# Designing a minibinder against an acyl carrier protein

The target was the acyl carrier protein of Catellatospora methionotrophica.

Target sequence: MTVMNATSTYERLSTVFTRVMGVEPPHGPETSPQDVEAWDSLGHIKLFAEAESEFDRQLPDELMIPGHSLRQLAEAVDAAPPA

Starting binder sequence: DDDDDDDEEERELKIELLIFKIELIDIAEDAIEFIDDPELRREAEEILDPLKRDDEPDARDLRFEGYELLKILERSEREKQ

In silico complex, binder last:
């Protein structure tokens, strides 16, 4: 896996996403819950738990409100304080 | 006006959290039907019952209760091997 500093978080998040949802993000960073049937409320919660474990960070609670793309979630991981 | 936008945004966020909760409960009830261990099933129901009664869920509570539910569901799957 080729990793760039600017895209490192997204690449790791995409791996987590694929593990949780069972499919790779169909629109890459612009993938949103509407694009993925498995990205329902429970899948969203699982994605959060797995991402927080992967990055050792605590994501903001407002991201439980659906509608964010993977890019937005990756940006939130980067901005989140260390756990 | 700015105040109107803020009030509407707050109501929309509240509605979105309610929709998220309703969807979570529906999905969780289907998942609970596949728990073989009756004690794990009861633990999952004990998580869902307060969620069903909560008319004003917030994101922090949904995250916490969702994580607890996930732990039960994952334990149930591990026990099936």
């Amino acid at each position: 896996m080729t990793v760039m500093n600017a895209t490192s978080t997204y690449e790791r998040l995409s791996t987590v996403f694929t593990r949780v949802m069972g499919v790779e993000p169909p629109h890459g960073p612009e993938t949103s819950p509407q694009d993925v049937e498995a990205w329902d409320s429970l899948g969203h919660i699982k994605l959060f738990a797995e991402a927080e474990s992967e990055f050792d960070r605590q994501l903001p609670d407002e991201l439980m409100i659906p509608g964010h793309s993977l890019r937005q979630l990756a940006e939130a991981v980067d901005a989140a304080p260390p756990a | 006006d700015d105040d109107d936008d803020d009030d509407e945004e707050e109501r929309e966020l509240k509605i979105e959290l309610l929709i998220f909760k309703i969807e979570l409960i529906d999905i969780a009830e289907d998942a609970i039907e596949f728990i073989d261990d009756p004690e794990l099933r009861r633990e999952a129901e004990e998580i869902l019952d307060p969620l069903k009664r909560d008319d004003e869920p917030d994101a922090r509570d949904l995250r916490f209760e969702g994580y607890e539910l996930l732990k039960i569901l994952e334990r149930s799957e591990r026990e099936k091997q």

All structures and effects on binding described here came from computed models of the complex, not from measurements.

## Candidate 1: E23Q, L24V, A31M

These edits to the binder's first helix gave a much poorer predicted binder than the starting design, which remained the parent sequence. Gln23 kept the hydrogen bond that Glu23 had made to target Ser41 but no longer packed against it. Leu24 had covered target Ser41, Leu42 and Ile45, whereas the shorter Val24 reached only Ile45. Met31 merely grazed target Leu42. Coverage around the serine thinned, but no single edit could be blamed.

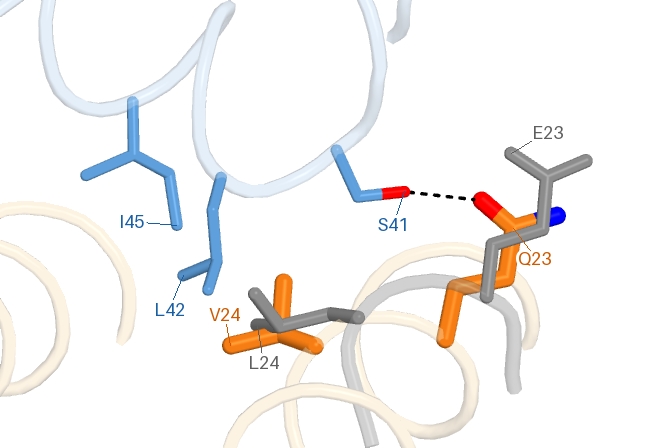
L24V and E23Q are shown near target Ser41, Leu42 and Ile45, with old side chains in gray, new ones in orange and target residues in blue. These views use one predicted model apiece and draw its polar contacts as dashes; the text follows the consensus of the predictions, so the two can differ.

## Candidate 2: L17W, F20Q, R60V

Combining L17W, F20Q and R60V also produced a much poorer predicted binder. Trp17 extended the leucine's contact with target Ile65 to Asp61, Glu62 and Met64. Gln20 hydrogen-bonded to target Ser41 and the Met64 backbone but gave up the phenylalanine's packing on His44 and Ile45. In the third helix, Val60 scarcely reached target Asp61. The new polar contacts may have been a poor exchange for a buried aromatic ring.

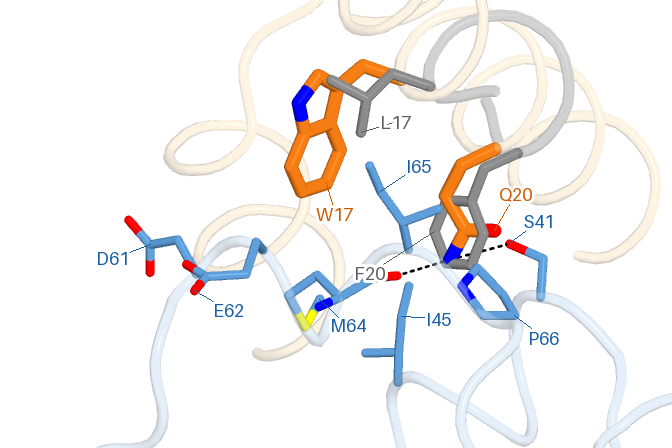
F20Q and L17W are shown with target Ser41, Ile45, Met64, Ile65 and neighboring residues.

## Candidate 3: R60Y, R63K, G66A

With R60Y, R63K and G66A, the design was a far poorer predicted binder than the parent sequence. Lys63 preserved the arginine's salt bridges to target Glu52 and Asp61 but lost its hydrogen bonds to the backbone of Leu59 and Pro60, as lysine offers fewer donors. Tyr60 still lay against target Asp61, now without a positive charge, and Ala66 added packing on target Ile45. These modest changes did not clearly explain so large a decline.

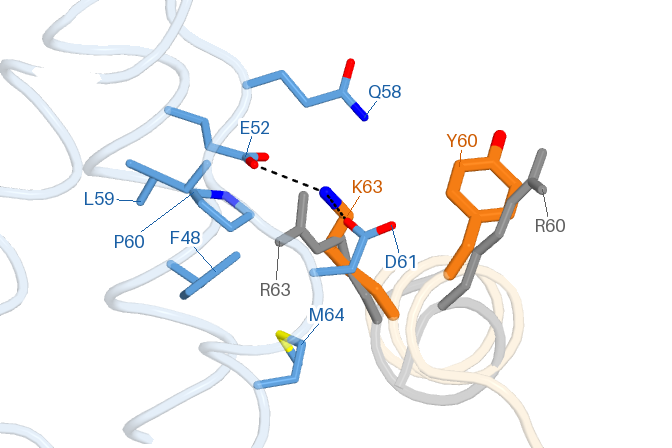
R63K and R60Y are shown with target Phe48, Glu52, Leu59, Pro60 and Asp61.

## Candidate 4: G66V, L69F, L70M

This set of third-helix edits made a much poorer predicted binder. Val66 packed on target Ile45, which the glycine had hardly touched, and Phe69 gained contact with target Leu42. Met70 kept the leucine's contact with target Lys46 but traded Ile45 for Leu42. Across the interface, binder Leu13 left target Ile65 and binder Phe20 left target His44, suggesting that the added bulk disturbed the seating of the first helix.

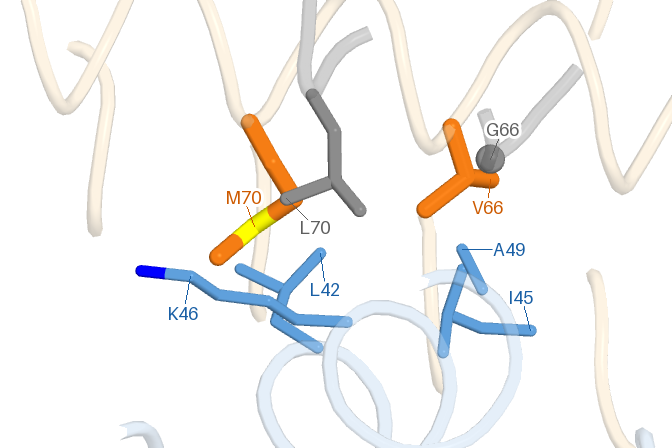
L70M and G66V are shown beside target Leu42, Ile45, Lys46 and Ala49.

## Candidate 5: L13M, L24R, R60K

A far poorer predicted binder resulted from L13M, L24R and R60K. The model could not place it reliably, so its new contacts were unknown. In the parent sequence, Leu13 had touched target Ile65, and Arg60 had touched target Asp61. The most drastic edit was at position 24, where a charged arginine plausibly clashed with the nonpolar surface of target Leu42 and Ile45.

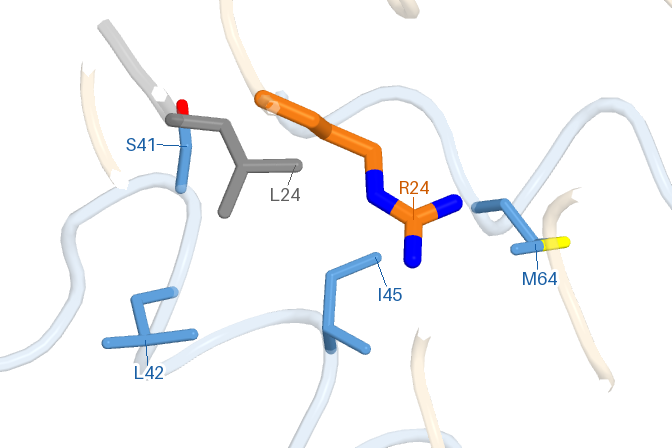
L24R is shown with target Ser41, Leu42, Ile45 and Met64.

## Candidate 6: E16P, L62V, L70V

The candidate carrying E16P, L62V and L70V was a poorer predicted binder. Pro16 still touched target Ile65, but neighboring binder Leu17 lost that contact, perhaps because proline distorts a helix. Val62, like the leucine before it, only brushed target Ile45. Val70 retained target Lys46 but fell short of Ile45. A new salt bridge from binder Glu74 to target Lys46 apparently did not compensate.

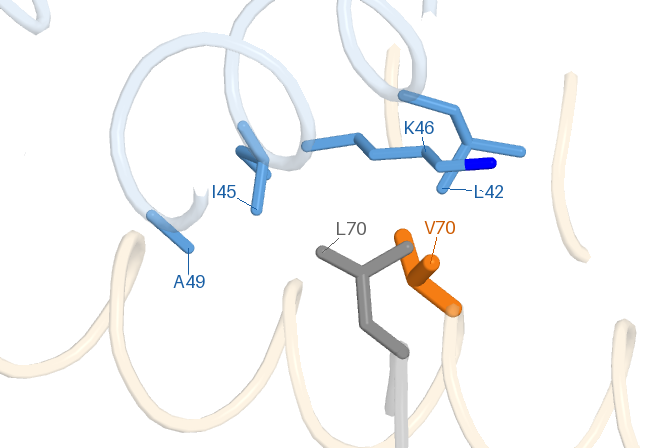
L70V is shown with target Leu42, Ile45, Lys46 and Ala49.

## Candidate 7: L13E, R60A, L73P

Together, L13E, R60A and L73P yielded a much poorer predicted binder. No dependable binding arrangement emerged. The edits replaced the leucine beside target Ile65 with an acid, removed the arginine beside target Asp61, and put a helix-breaking proline where Leu73 had met target Leu42. Any of these could have contributed.

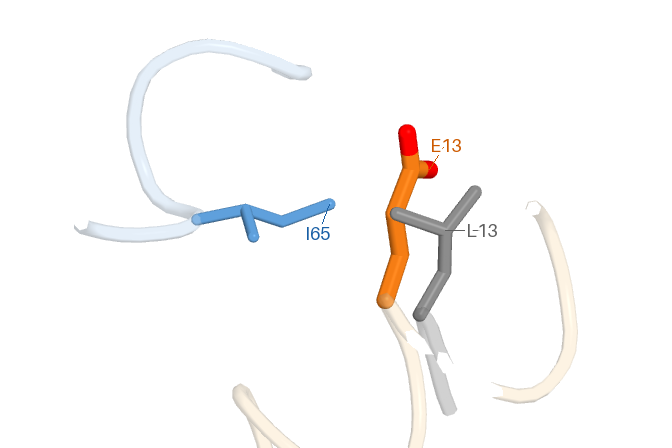
L13E is shown near target Ile65, with the variant overlaid on the parent sequence's pose.

## Candidate 8: L24I, D54I, Y67L

After L24I, D54I and Y67L, the design was a poorer predicted binder. Ile24 held target Ile45 but released Ser41 and Leu42. Leu67 kept the tyrosine's packing on target Ile45 and Ala49 while losing Phe48 and the hydrogen bond to Glu52. Position 54, in a binder loop, had no lasting target contact with either side chain. Both interface edits gave up contacts, and their effects could not be separated.

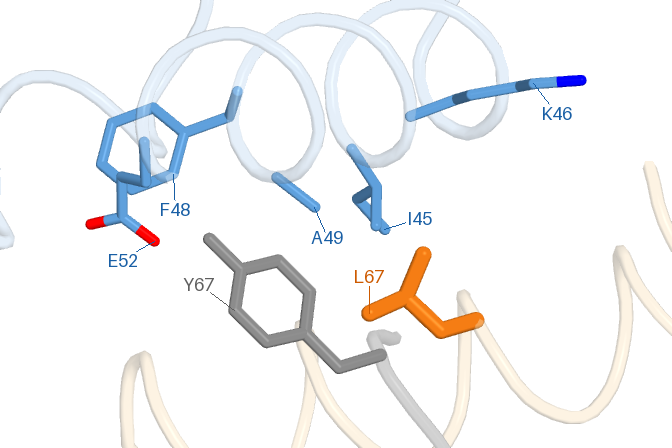
Y67L is shown with target Ile45, Phe48, Ala49 and Glu52.

## Candidate 9: E16K, R63Q, Y67D

These edits led to a far poorer predicted binder. Its position on the target was too uncertain to assign contacts. E16K reversed a charge beside target Ile65, and R63Q removed the charge that had paired with target Glu52 and Asp61. Y67D then placed an acid where tyrosine had hydrogen-bonded to target Glu52, making repulsion a reasonable suspect.

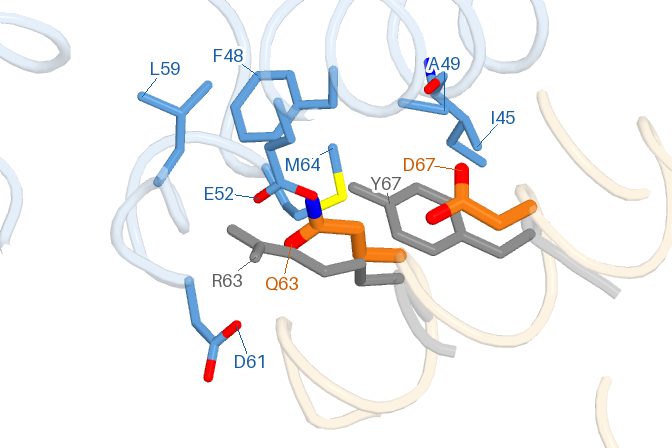
R63Q and Y67D are overlaid on the parent sequence's pose, near target Phe48, Glu52 and Asp61.

## Candidate 10: E23L, R63A, L69W

Introducing E23L, R63A and L69W left a much poorer predicted binder. Again the complex could not be modelled with confidence. A leucine side chain could not reproduce the hydrogen bond from Glu23 to target Ser41, and alanine had neither the reach nor the charge of Arg63 for target Phe48, Glu52 and Asp61. Trp69 added bulk at a position that had made no stable target contact.

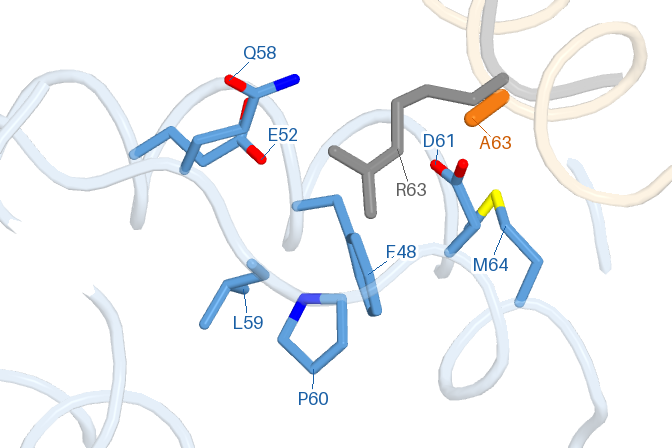
R63A is overlaid on the parent sequence's pose, near target Phe48, Glu52, Asp61 and Met64.

## Candidate 11: L24A, R63Q, Y67H

The combination of L24A, R63Q and Y67H was a poorer predicted binder, so the starting design stayed the parent sequence. Ala24 only skimmed target Ser41, Leu42 and Ile45. Gln63 packed on target Phe48, Ala49 and Met64 but formed no salt bridges. His67 lay against target Lys46 and Ala49, leaving Ile45, Phe48 and Glu52. Binder Arg60 took up a salt bridge to target Glu52, which may have softened the loss.

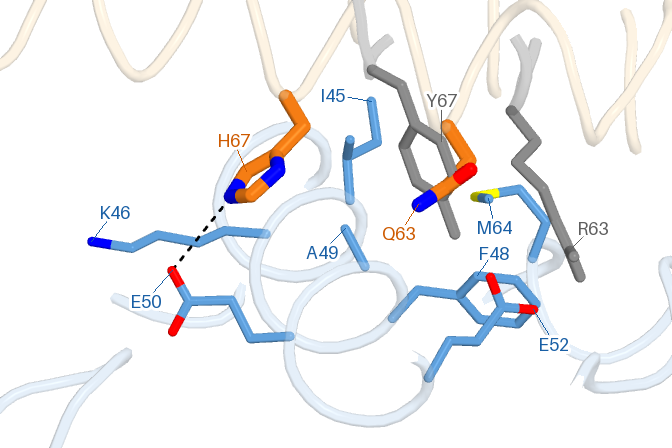
R63Q and Y67H are shown with target Lys46, Phe48, Ala49, Glu52 and Met64.

## Candidate 12: P50A, R63K, Y67L

With P50A, R63K and Y67L, the design was a better predicted binder and became the parent sequence. Lys63 kept the salt bridge to target Glu52 and packed on Phe48 and Ala49, giving up Asp61 and Met64. Leu67 covered target Ile45 and Ala49. Binder Arg60 moved onto target Phe48, which the tyrosine had previously touched, while binder Leu13 and Leu17 gained target Glu62 and Met64, respectively.

R63K and Y67L had each appeared in a poorer candidate, so context mattered. The two slimmer side chains may have let the helices settle differently together. Ala50 made no steady contact, but removing a proline could have steadied the binder's second helix.

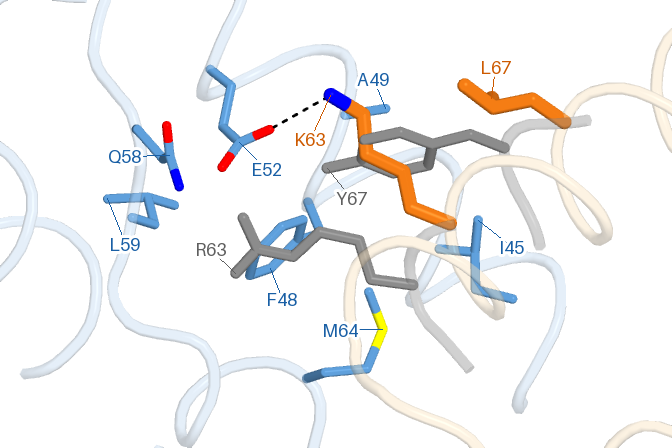
R63K and Y67L are shown with target Ile45, Phe48, Ala49 and Glu52.

## Candidate 13: L13I, E16D, A59V

Adding L13I, E16D and A59V gave a much poorer predicted binder than the new parent sequence. Ile13 kept target Ile65 but lost Glu62, and the shorter Asp16 had only glancing contact with Ile65. Val59 met target Asp61 and Met64 as alanine had, yet binder Leu17 lost both target Met64 and Ile65. The branched valine may have crowded this end of the interface.

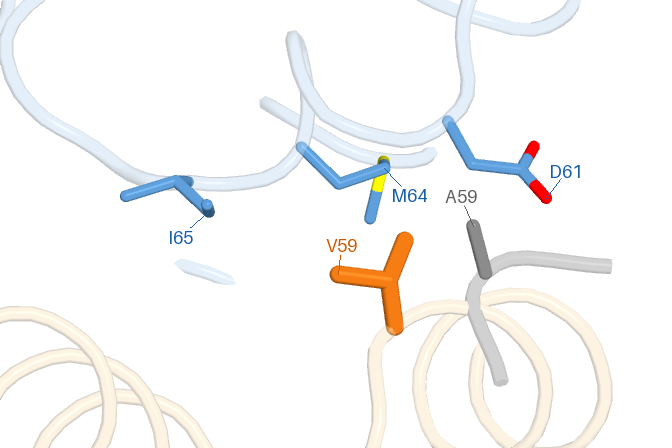
A59V is shown with target Asp61, Met64 and Ile65.

## Candidate 14: E23K, L24R, G66N

A much poorer predicted binder came from E23K, L24R and G66N. The prediction did not settle on a trustworthy complex. Glu23 had only lightly touched target Ser41, and Gly66 had just brushed target Leu42 and Ile45. As in candidate 5, arginine replaced the leucine packed on these three target residues, strengthening the suspicion that this patch disfavored charge.

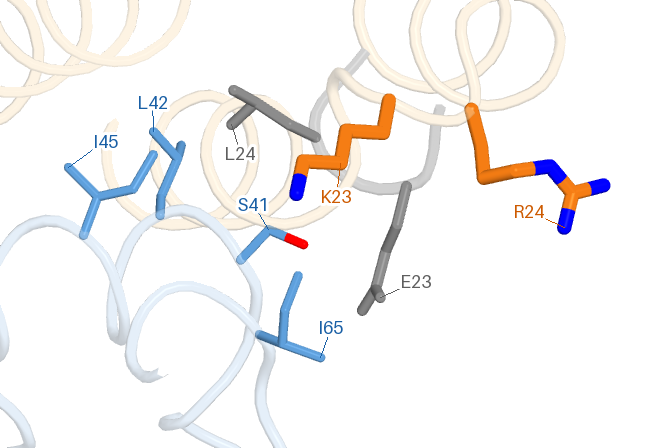
L24R and E23K are overlaid on the parent sequence's pose, near target Ser41, Leu42 and Ile45.

## Candidate 15: D3F, L24V, I27T

The edits D3F, L24V and I27T produced a better predicted binder, which was carried forward as the parent sequence. Val24 again packed only on target Ile45. Ile27 had rested on target Asp40 and Leu42, whereas Thr27 kept Leu42 and hydrogen-bonded to Ser41. Binder Glu23 also gained a backbone hydrogen bond to that serine. Position 3 stayed clear of the target.

Since L24V had also featured in the much poorer candidate 1, valine was no guarantee of improvement. Here it may have left room for the threonine hydroxyl to reach target Ser41.

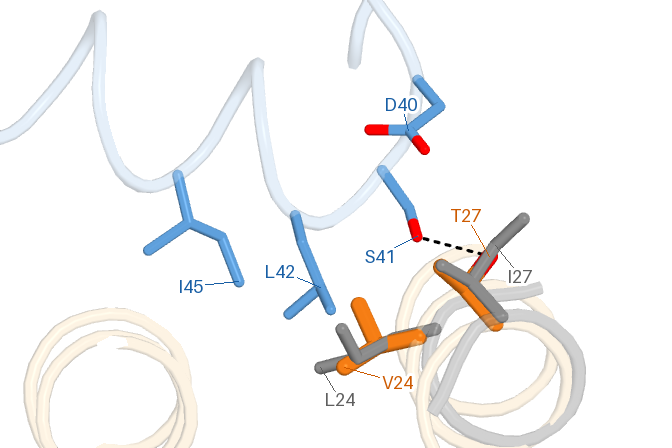
L24V and I27T are shown with target Asp40, Ser41, Leu42 and Ile45.

## Candidate 16: L13N, V24L, R60H

Applying L13N, V24L and R60H made a far poorer predicted binder. Asn13 touched target Ile65 instead of Glu62. Leu24 recovered target Ser41 and Leu42, but binder Glu23 and Thr27 lost their hydrogen bonds to the serine, consistent with competition for space. Arg60 had by now packed on target Phe48 and Gln58, formed salt bridges to Glu52 and Asp61, and bonded to the Leu59 backbone. The shorter, largely neutral His60 hardly reached even Asp61, probably a substantial cost.

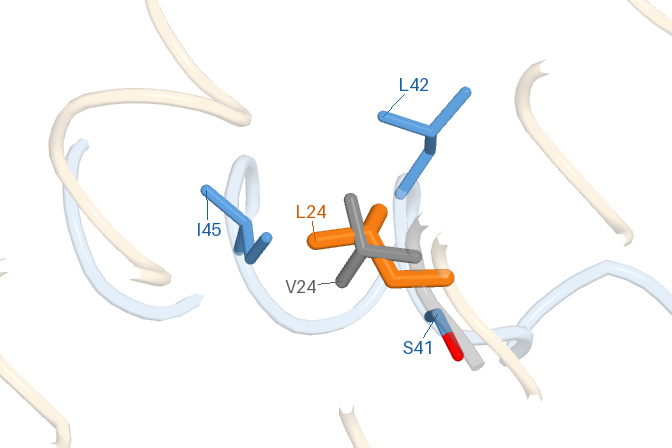
V24L is shown with target Ser41, Leu42 and Ile45.

## Candidate 17: L17H, K63L, L70V

This candidate was a much poorer predicted binder than the parent sequence. His17 hydrogen-bonded to the backbone of target Asp61 but gave up the leucine's contact with Met64. Leu63 packed on target Ile45, Phe48 and Met64 but could not replace the lysine's salt bridge to Glu52. Val70 kept the leucine's partners, target Leu42 and Lys46. Nonpolar packing at position 63 seemed an inadequate substitute for charge.

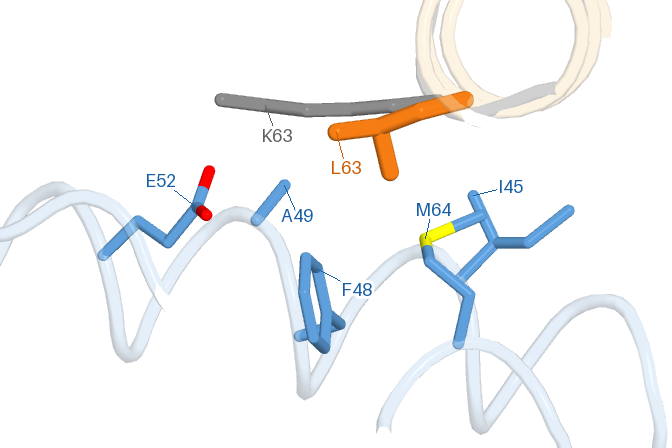
K63L is shown with target Ile45, Phe48, Ala49, Glu52 and Met64.

## Candidate 18: F20W, R60D, K63V

With F20W, R60D and K63V came a far poorer predicted binder, and the parent sequence was retained. No reliable placement was found. Tryptophan may have been too large where Phe20 had fitted among target Ser41, His44, Ile45, Met64 and Pro66. The other edits removed both positive charges paired with target Glu52, and Asp60 could have repelled it.

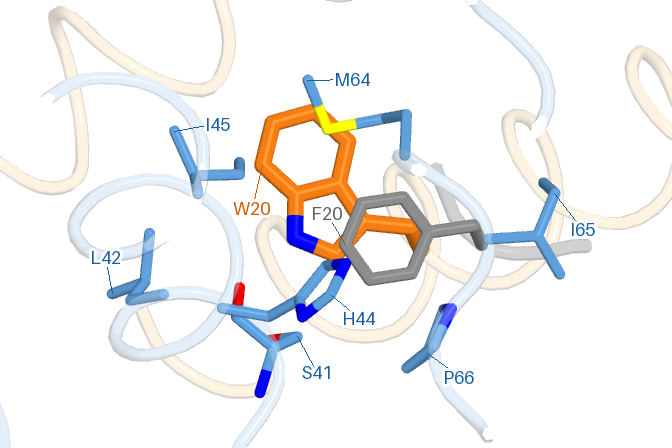
F20W is overlaid on the parent sequence's pose, near target Ser41, His44, Ile45, Met64 and Pro66.

## The final design

Candidate 15 was the best overall, carrying D3F, L24V, I27T, P50A, R63K and Y67L. It was a far better predicted binder than the starting design, and its interface was modelled with confidence.

Final binder sequence: DDFDDDDEEERELKIELLIFKIEVIDTAEDAIEFIDDPELRREAEEILDALKRDDEPDARDLKFEGLELLKILERSEREKQ

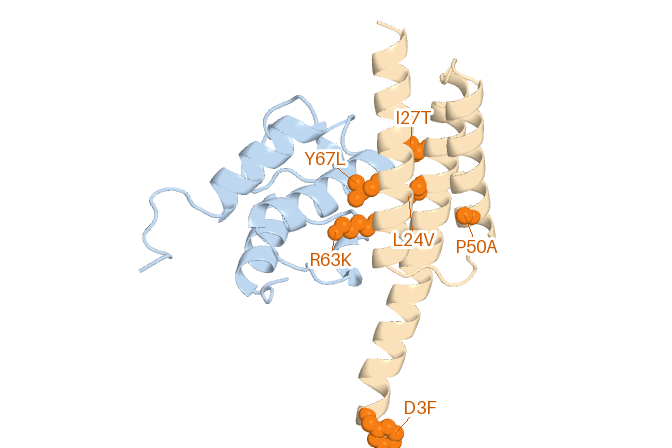
The final complex is shown with the target in pale blue, the binder in pale orange and the side chains that differ from the start as orange spheres.

## What the target wanted from a binder

Because edits always came in groups, each preference was an inference. On the binder's first helix, the predictions favored phenylalanine at position 20, against target His44, Ile45, Met64 and Pro66, with leucines at 13 and 17 along the target stretch from Glu62 to Ile65. They favored a nonpolar residue at 24 for target Ile45, most successfully valine paired with a threonine at 27 that hydrogen-bonded to target Ser41.

On the third helix, they favored long, positive side chains at 60 and 63. Arginine and lysine, respectively, could lie across target Phe48 while pairing with Glu52, and the arginine also reached Asp61. Small residues were retained at 59 and 66. Leucine at 67 met target Ala49, while binder Leu70 and Glu74 engaged target Lys46 through packing and a salt bridge.

The predictions argued against arginine at 24, replacing Phe20, removing the positive charge at 60 or 63, placing acids near target Glu52, and putting proline into the contacting helices. Extra bulk or added contacts did not ensure a better predicted binder, and the same edit could fare differently depending on the edits that accompanied it.